Editing a Minibinder Against a Glycosyltransferase from Acetivibrio thermocellus

The target is a glycosyltransferase from Acetivibrio thermocellus, possibly just one domain of it.

Target sequence: MGDIENTFKSFAKCKRDIQIIAVAGKNTALKKRLDSLAASFPMPVKIFGYTDSIPMLMDASDFIVTKPGAMTISEALVKRLPALIISPIPGQEERNEQFLVNSGAAVRIYKNTKIDSVLCQVYDNKLRYKQMKEIAGNLANPDSGRNILSLIEKLVNDNEKGLFKYSFNAF

Starting binder sequence: GKPKRMSLTLYYLDENGYFRYFVVNAYYDEDTEKYEVYVYDYEDELIAEATLSEKKANKFIKELRKYQ

Predicted complex (target, then binder):
Amino acid sequence: MGDIENTFKSFAKCKRDIQIIAVAGKNTALKKRLDSLAASFPMPVKIFGYTDSIPMLMDASDFIVTKPGAMTISEALVKRLPALIISPIPGQEERNEQFLVNSGAAVRIYKNTKIDSVLCQVYDNKLRYKQMKEIAGNLANPDSGRNILSLIEKLVNDNEKGLFKYSFNAF
Amino acid sequence: GKPKRMSLTLYYLDENGYFRYFVVNAYYDEDTEKYEVYVYDYEDELIAEATLSEKKANKFIKELRKYQ
């Protein structure tokens, strides 16, 4: 049983009033397995196969549960959609997970994670949830690195007592 | 408040898709009544250093927090 299916099952144990949107894409075998599992779920579940409406589904969601692939994460960040990270593939996805979690835009979850506990920490705490959305938006901003650099340059240029040490041309 | 130490880590994705960060540390010096501010890049290189009044340090930190 794959990590997506195990994560899907862990949400079935959630006692909170939630709704689940799942996208299996072109993986018809996965869609059939998810449809079968959802038959016994106590909350509303909608399972899509292939769809070109992913951005609209993200707009309808309070969180995305995903492997930290660069394309999916970039779309989620643009949507200011906090992420619950699953099963990063070794290499770039692990780096993406570490970056997102350390920045505060995401939380890592595992197959045995108590979903109610996670939502208590990052959704019921409205300040925390709002901060996650704001961080996602900032990370999606293509000018973030340049804007931070500009603030640092201004600090040095405006400070008569400061020592300017330049290394930013390496961008 | 008037914290004795402030530390921020600012993450961003650069133009080439690499995850980068800056670390900003600000330390209040009671003798001078100013903050000593140090900025490090993702390779731990000191790239900027400044001595700021309390008002300037707080303004700088406030602006940077917009990127957290």

Every structure and every verdict on binding below was computed; none was measured in an experiment.

Trial 1 made two edits to the starting design, R20K on strand 2 and F60Y on helix 1. The predicted effect was positive, and the pair became the current lead. The start had no trustworthy modelled pose, so the old contacts are unknown. In the new model, the binder's Lys20 held no lasting target contact, while its Tyr60 lay against the target's Lys154, Leu155 and Asp158, with side-chain hydrogen bonds to Asp158 and to the backbone of Lys154. Tyrosine's hydroxyl, which phenylalanine lacks, probably helped, though the edits were not separated.

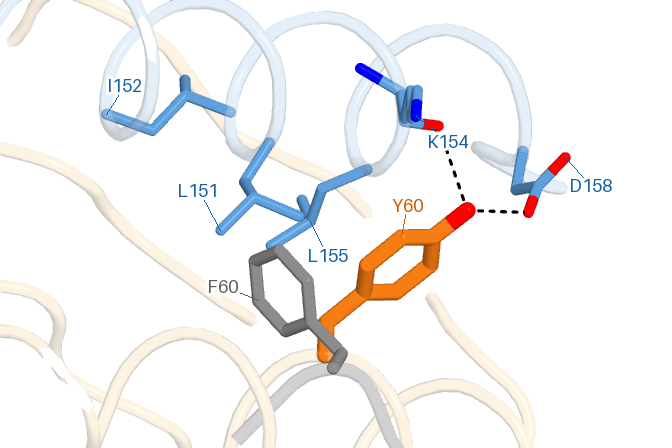
F60Y in close-up, with the old side chain in gray, the new one in orange, and the target's Leu151, Ile152, Lys154, Leu155 and Asp158 in blue. Throughout, dashed lines are the polar contacts of just the one model drawn; the text goes by what most predictions agree on, which may be fewer bonds.

Trial 2 added Y11P on strand 1 with Y18G and V23Y on strand 2. This design scored far above the current lead and replaced it. The binder's Pro11 kept the contact with the target's Phe99 that Tyr11 had made. Gly18 gave up most of Tyr18's contact with Ala70, and Tyr23 gained a hydrogen bond to Arg95 where Val23 had touched nothing steadily. Elsewhere, the binder's Phe19 gained a backbone pairing with the target's Ala70. The new polar reach of Tyr23 may have contributed, but the gain belongs to the set.

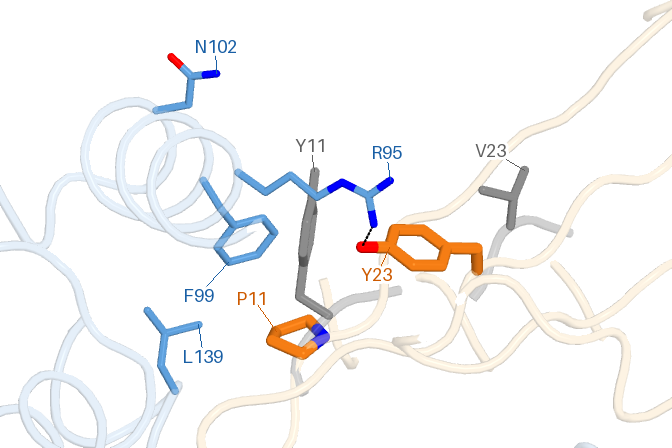
Y11P and V23Y in close-up, with the target's Arg95, Phe99, Asn102 and Leu139.

Trial 3 tested G17N on strand 2 with Y60E and Y67W on helix 1. Computed binding was essentially unchanged, so the current lead stayed. The binder's Asn17 lost Gly17's backbone hydrogen bond to the target's Ser74. Glu60 kept only Leu155 from Tyr60's contacts, and Trp67 still covered Ser144, Asn147 and Ile148 but lost Leu151 and the hydrogen bond to Asn147. Lys20 gained a hydrogen bond to Gln92. The contacts do not explain why so many losses cost so little.

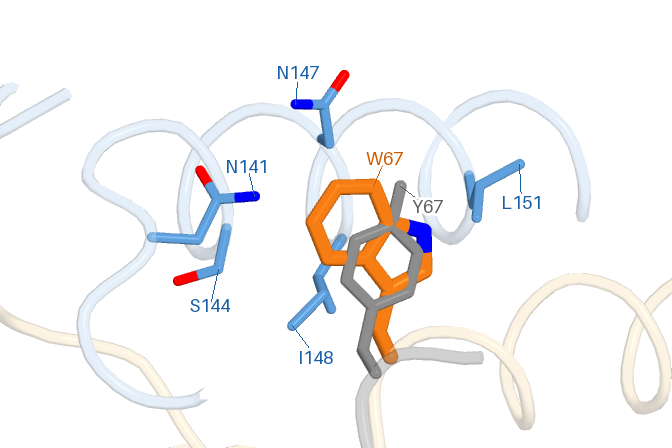
Y67W in close-up, with the target's Asn141, Ser144, Asn147, Ile148 and Leu151.

Trial 4 combined L10W on strand 1 with G17W and F22Y on strand 2. It underperformed the current lead in silico by a wide margin, and the lead was kept. Before the edits, the binder's Leu10 sat on the target's Ile148, Gly17 made its backbone bond to Ser74, and Phe22 covered Ile148 and Leu149. The edited design had no reliable pose, so its contacts cannot be read. Tryptophan is much bulkier than leucine or glycine, and crowding is one possible reason.

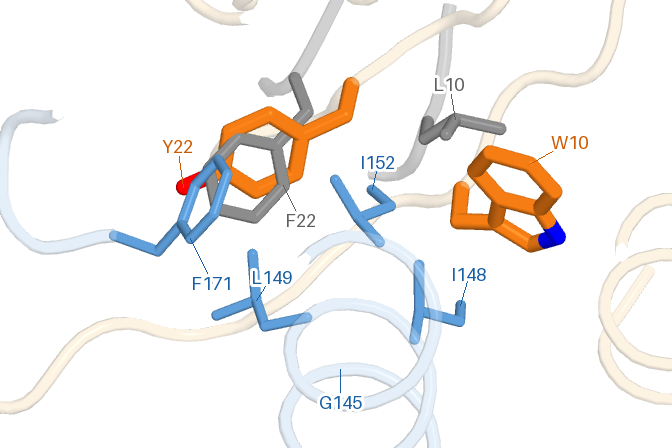
L10W and F22Y in close-up, with the target's Gly145, Ile148, Leu149, Ile152 and Phe171.

Trial 5 brought together L13P on strand 1 with K34A and V39L on strand 3. Computed binding went down sharply, leaving the current lead in place. In that lead, the binder's Leu13 rested on the target's Ser74 and Ala140, Lys34 formed a salt bridge with Glu160, and Val39 met Ile152. The model could not place the new version with confidence. Alanine has no charge to pair with Glu160, which may be part of the loss.

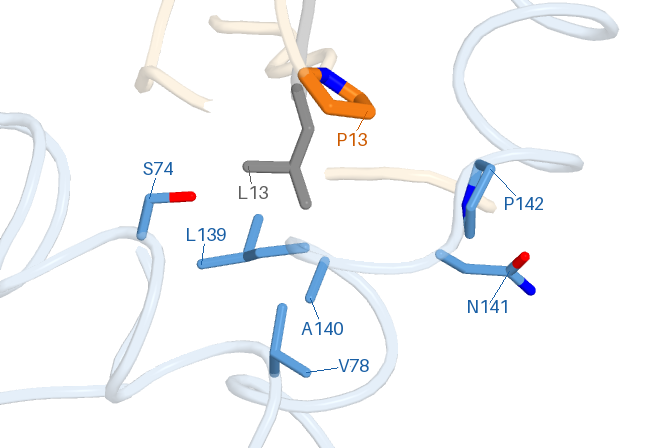
L13P in close-up, with the target's Ser74, Val78, Leu139, Ala140, Asn141 and Pro142.

Trial 6 changed three tyrosines to acids: Y23E on strand 2, and Y60E and Y67D on helix 1. The predicted effect was strongly negative, and the current lead stood. The binder's Tyr23 had bonded to the target's Arg95, Tyr60 to Lys154 and Asp158, and Tyr67 to Asn147 while also covering Ile148 and Leu151. No dependable pose showed what replaced them. A small, charged aspartate probably suits the greasy Ile148 and Leu151 poorly. Glu60 had also appeared in trial 3, where the score held.

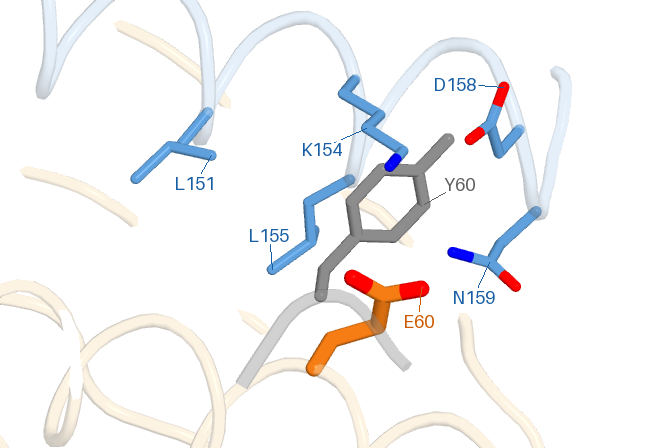
Y60E in close-up, with the target's Leu151, Lys154, Leu155, Asp158 and Asn159.

Trial 7 tried G18F on strand 2 with E49K and L52F on strand 4. The design scored far below the current lead, which was retained. Previously the binder's Gly18 only grazed the target's Ala70, Met71 and Ser74, Glu49 lightly met Val156 and Asn159, and Leu52 lay on Leu155 and Asp158. The new arrangement could not be modelled confidently. Replacing glycine with a large ring may have crowded the surface around Ala70.

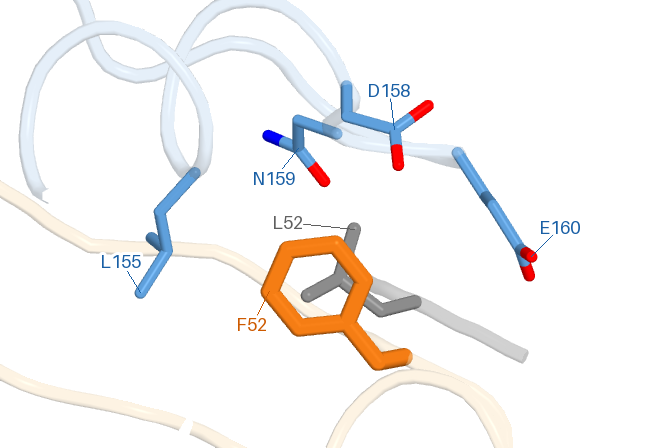
L52F in close-up, with the target's Leu155, Asp158, Asn159 and Glu160.

Trial 8 paired F19V on strand 2 with E63Y on helix 1 and Q68H at the C-terminal end. In silico it fell far short of the current lead, which did not change. The binder's Phe19 had spread over the target's Ala70, Ile73, Leu77 and Phe99, Glu63 had rested on Leu151, and Gln68 had skimmed Phe99. The new contacts were not resolved. Valine is smaller than phenylalanine and would likely cover less of that greasy patch.

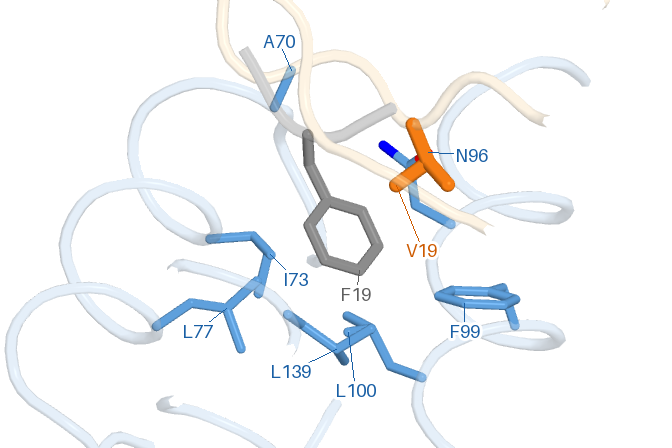
F19V in close-up, with the target's Ala70, Ile73, Leu77, Asn96, Phe99, Leu100 and Leu139.

Trial 9 applied G18Y on strand 2 and Y60F on helix 1, returning both positions to their starting residues. Computed binding dropped by a large amount, and the current lead remained. Its Gly18 had touched the target lightly, and its Tyr60 had hydrogen-bonded to Asp158 and the backbone of Lys154. The edited model was too uncertain to show contacts. Phe60 cannot make those side-chain bonds, a plausible cost, although Glu60 lost them in trial 3 without a drop.

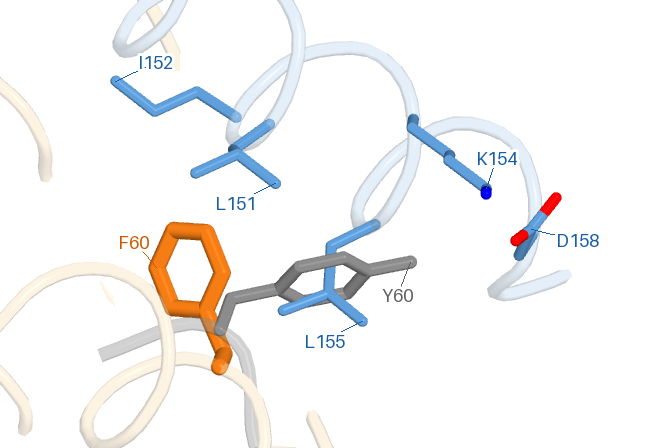
Y60F in close-up, with the target's Leu151, Ile152, Lys154, Leu155 and Asp158.

Trial 10 repeated G18Y and Y60F and added Y67F, also on helix 1. It too scored far below the current lead, which was kept. The binder's Tyr67 had bonded to the target's Asn147 and covered Ser144, Ile148 and Leu151, and Phe67 has no hydroxyl with which to keep that bond. With no trusted pose, and with trial 9 already far down, the share due to Y67F cannot be told.

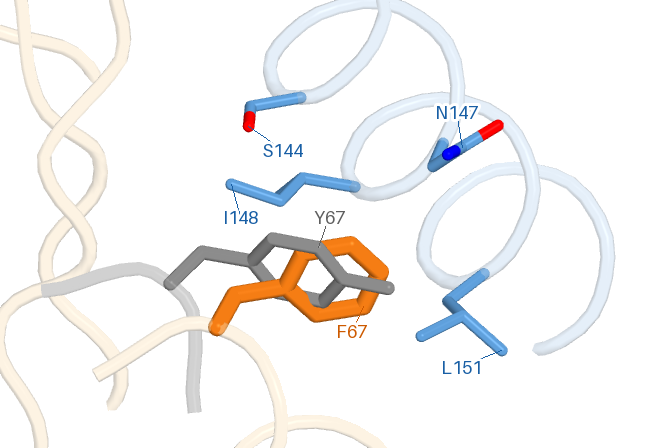
Y67F in close-up, with the target's Ser144, Asn147, Ile148 and Leu151.

Trial 11 put S7T and L10I on strand 1 together with Y60F on helix 1. The predicted effect was again heavily negative, so the current lead carried on. This time the pose was readable. The binder's Thr7 met nothing steadily, as Ser7 had, and Ile10 still sat on the target's Ile148. Phe60 touched Leu151 and Leu155 but lost the hydrogen bonds to Lys154 and Asp158, and Lys56 lost its salt bridge with Asp158. The lost polar contacts are the likeliest reason, despite new contacts from Leu13 and Phe22.

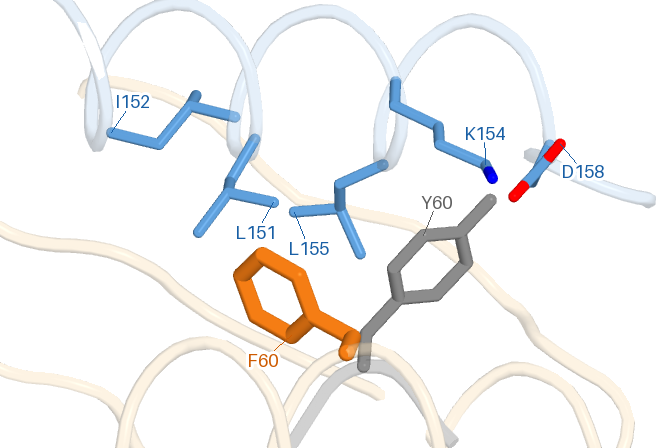
Y60F, made alongside S7T and L10I, with the target's Leu151, Ile152, Lys154, Leu155 and Asp158.

Trial 12 joined G18E on strand 2 to Y60F and Y67F on helix 1. It underperformed the current lead in silico by a large margin, and nothing was carried forward. The binder's Gly18 had been next to the target's Ala70 and Met71, where a charged glutamate seems a poor match. The two phenylalanines again removed the hydroxyls facing Asp158 and Asn147. No firm pose was available to weigh these changes.

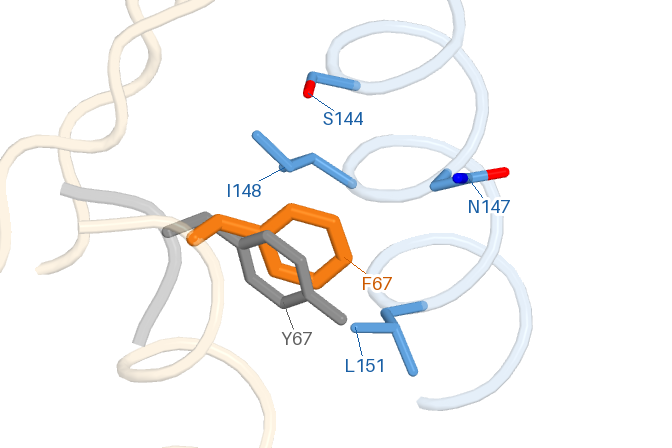
Y67F, made alongside G18E and Y60F, with the target's Ser144, Asn147, Ile148 and Leu151.

Trial 13 set G18P and F22L on strand 2 beside Y67W on helix 1. Computed binding fell steeply, and the current lead held. The binder's Pro18 actually made firmer contact with the target's Ala70 and Met71. Leu22, however, left Ile148 and Leu149 for Phe171, and Thr9 and Tyr12 lost their contacts with Phe99 and Ser144. Trp67 kept Ser144, Asn147 and Ile148, just as in trial 3. Leucine's smaller, non-aromatic side chain may have filled the Phe22 site less well.

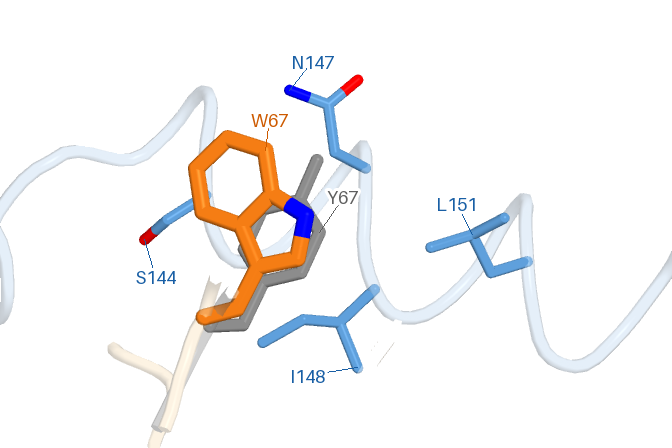
Y67W, made alongside G18P and F22L, with the target's Ser144, Asn147, Ile148 and Leu151.

Trial 14 made only Y60F and Y67F, both on helix 1. The design still scored far below the current lead, which was kept. The changes at position 18 in trials 10 and 12 were therefore not needed for a large predicted loss. Removing the hydroxyls that served the target's Asp158, Lys154 and Asn147 probably hurt, but the pose was unreliable and the two edits were not separated.

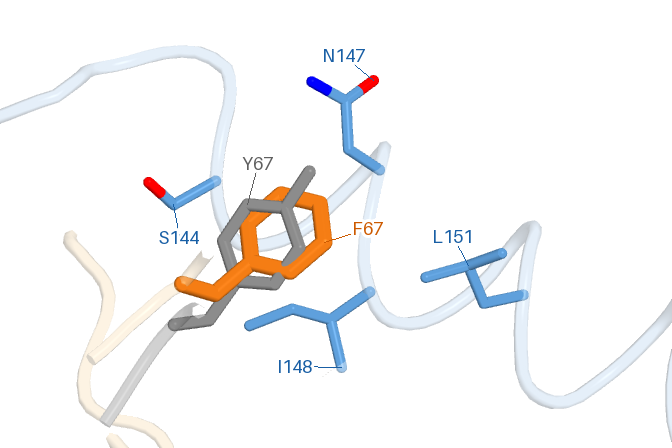
Y67F, made alongside Y60F only, with the target's Ser144, Asn147, Ile148 and Leu151.

Trial 15 coupled F19L on strand 2 with L52F on strand 4. The predicted effect was strongly negative, and the current lead survived. The binder's Leu19 only brushed the target's Ala70, Ile73, Ser74 and Asn96, losing Phe19's backbone pairing with Ala70 and its cover over Leu77 and Phe99. Phe52 kept Leu155 and Asp158 and added Asn159. Tyr23 also lost its bond to Arg95. The smaller side chain at position 19 is the more likely culprit.

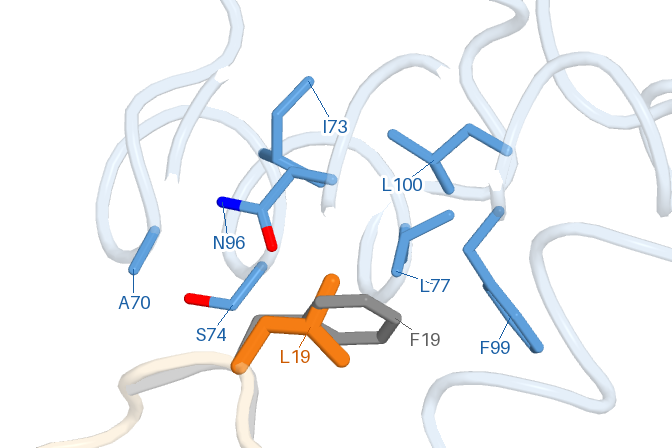
F19L in close-up, with the target's Ala70, Ile73, Ser74, Leu77, Asn96, Phe99 and Leu100.

Trial 16 gathered L13F on strand 1, F22L on strand 2 and A50Q on strand 4. Computed binding went far down, and the current lead was unchanged. The binder's Gln50 gained side-chain hydrogen bonds to the target's backbone at Leu155, Val156, Glu160 and Gly162. Phe13 swapped Ser74 for Val78 while keeping Ala140, but Leu22 made only faint contact around Ile148 and Leu149. Weaker greasy cover from Leu22 may have outweighed the polar gains.

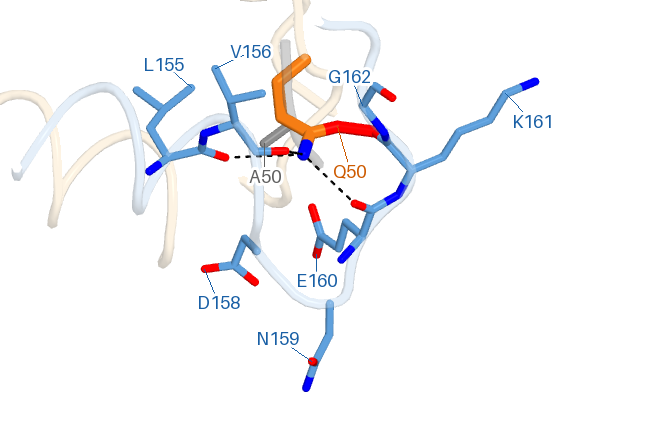
A50Q in close-up, with the target's Leu155, Val156, Asp158, Asn159, Glu160, Lys161 and Gly162.

Trial 17 introduced S7N on strand 1, K20R on strand 2 and A57V on helix 1. It outperformed the current lead in silico and took its place, with all three edits carried forward. Position 20 thereby regained its original arginine. None of these binder residues, old or new, held a steady target contact, and Ala50 and Tyr67 even lost their contacts with the target's Leu155 and Leu151. The contacts do not explain the gain.

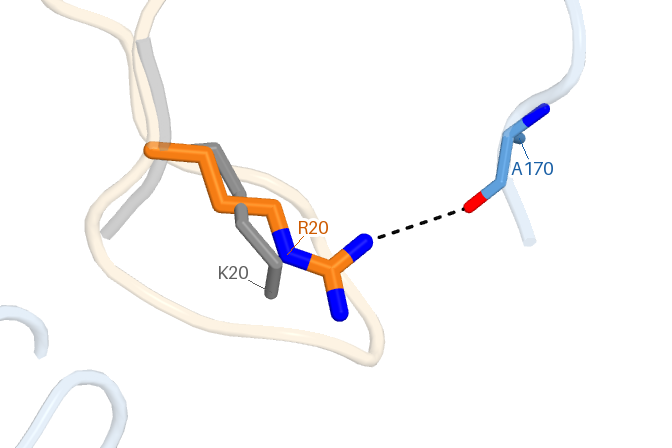
K20R in close-up, with the target's Ala170.

Trial 18 changed K2R near the N-terminus, E36D on strand 3 and E43Q in a loop. The design scored below the current lead, so the trial 17 design stayed. The binder's Glu36 had formed a salt bridge with the target's Lys161, and Asp36 made no steady contact. Aspartate carries the same charge on a shorter side chain, so it may not have reached. Positions 2 and 43 touched nothing steadily before or after.

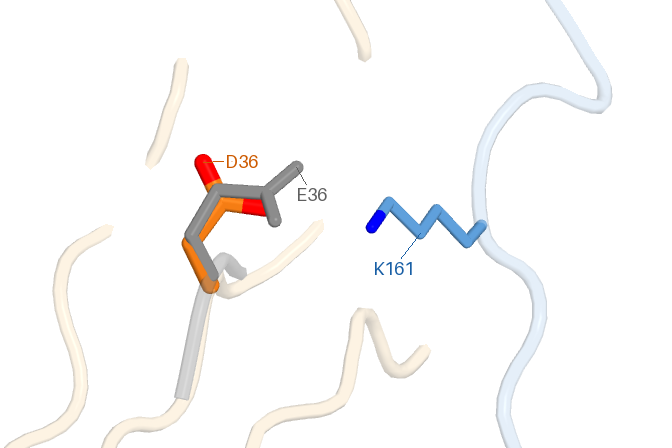
E36D in close-up, with the target's Lys161.

The overall best was the design from trial 17, predicted to bind far better than the start. It differs from the start by S7N, Y11P, Y18G, V23Y, A57V and F60Y.

Final binder sequence: GKPKRMNLTLPYLDENGGFRYFYVNAYYDEDTEKYEVYVYDYEDELIAEATLSEKKVNKYIKELRKYQ

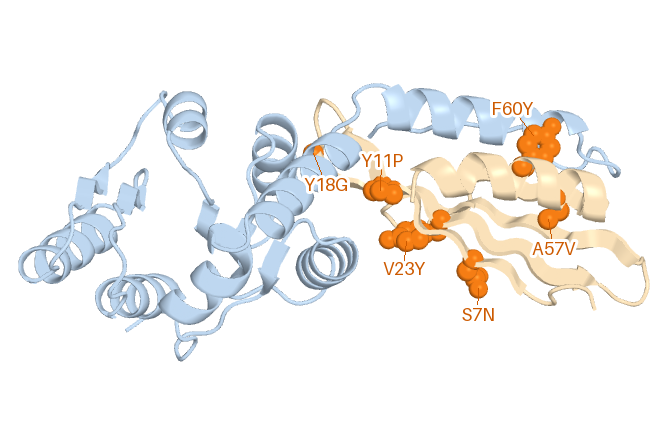
The whole final complex, with the target in pale blue, the binder in pale orange, and the side chains that differ from the start as orange spheres.

The predictions favor a binder that offers this target a greasy face edged with well-placed polar groups. On strands 1 and 2, Leu10, Pro11, Leu13, Phe19 and Phe22 cover the target's Ile148, Phe99, Ala140 and Ala70 regions. Large aromatic side chains look best at 19 and 22, since every smaller replacement came with a large loss, though never alone. Gly18 is best left small, as every larger residue tried there sat in a failing set. Tyr23 suits Arg95.

On helix 1, tyrosines at 60 and 67 combine greasy contact with hydrogen bonds to Asp158, Lys154 and Asn147. Removing both hydroxyls together was costly, yet Glu60 and Trp67 were tolerated in trial 3, so neither tyrosine is proven essential. At the edge, charges should oppose the target's: Lys34 faces Glu160, and Glu36, at its full length, faces Lys161. Leu52 fits beside Leu155. The predictions advise against trimming the greasy core, crowding position 18, or trusting added contacts alone, because Gln50 and Pro18 both gained contacts in designs that scored far lower.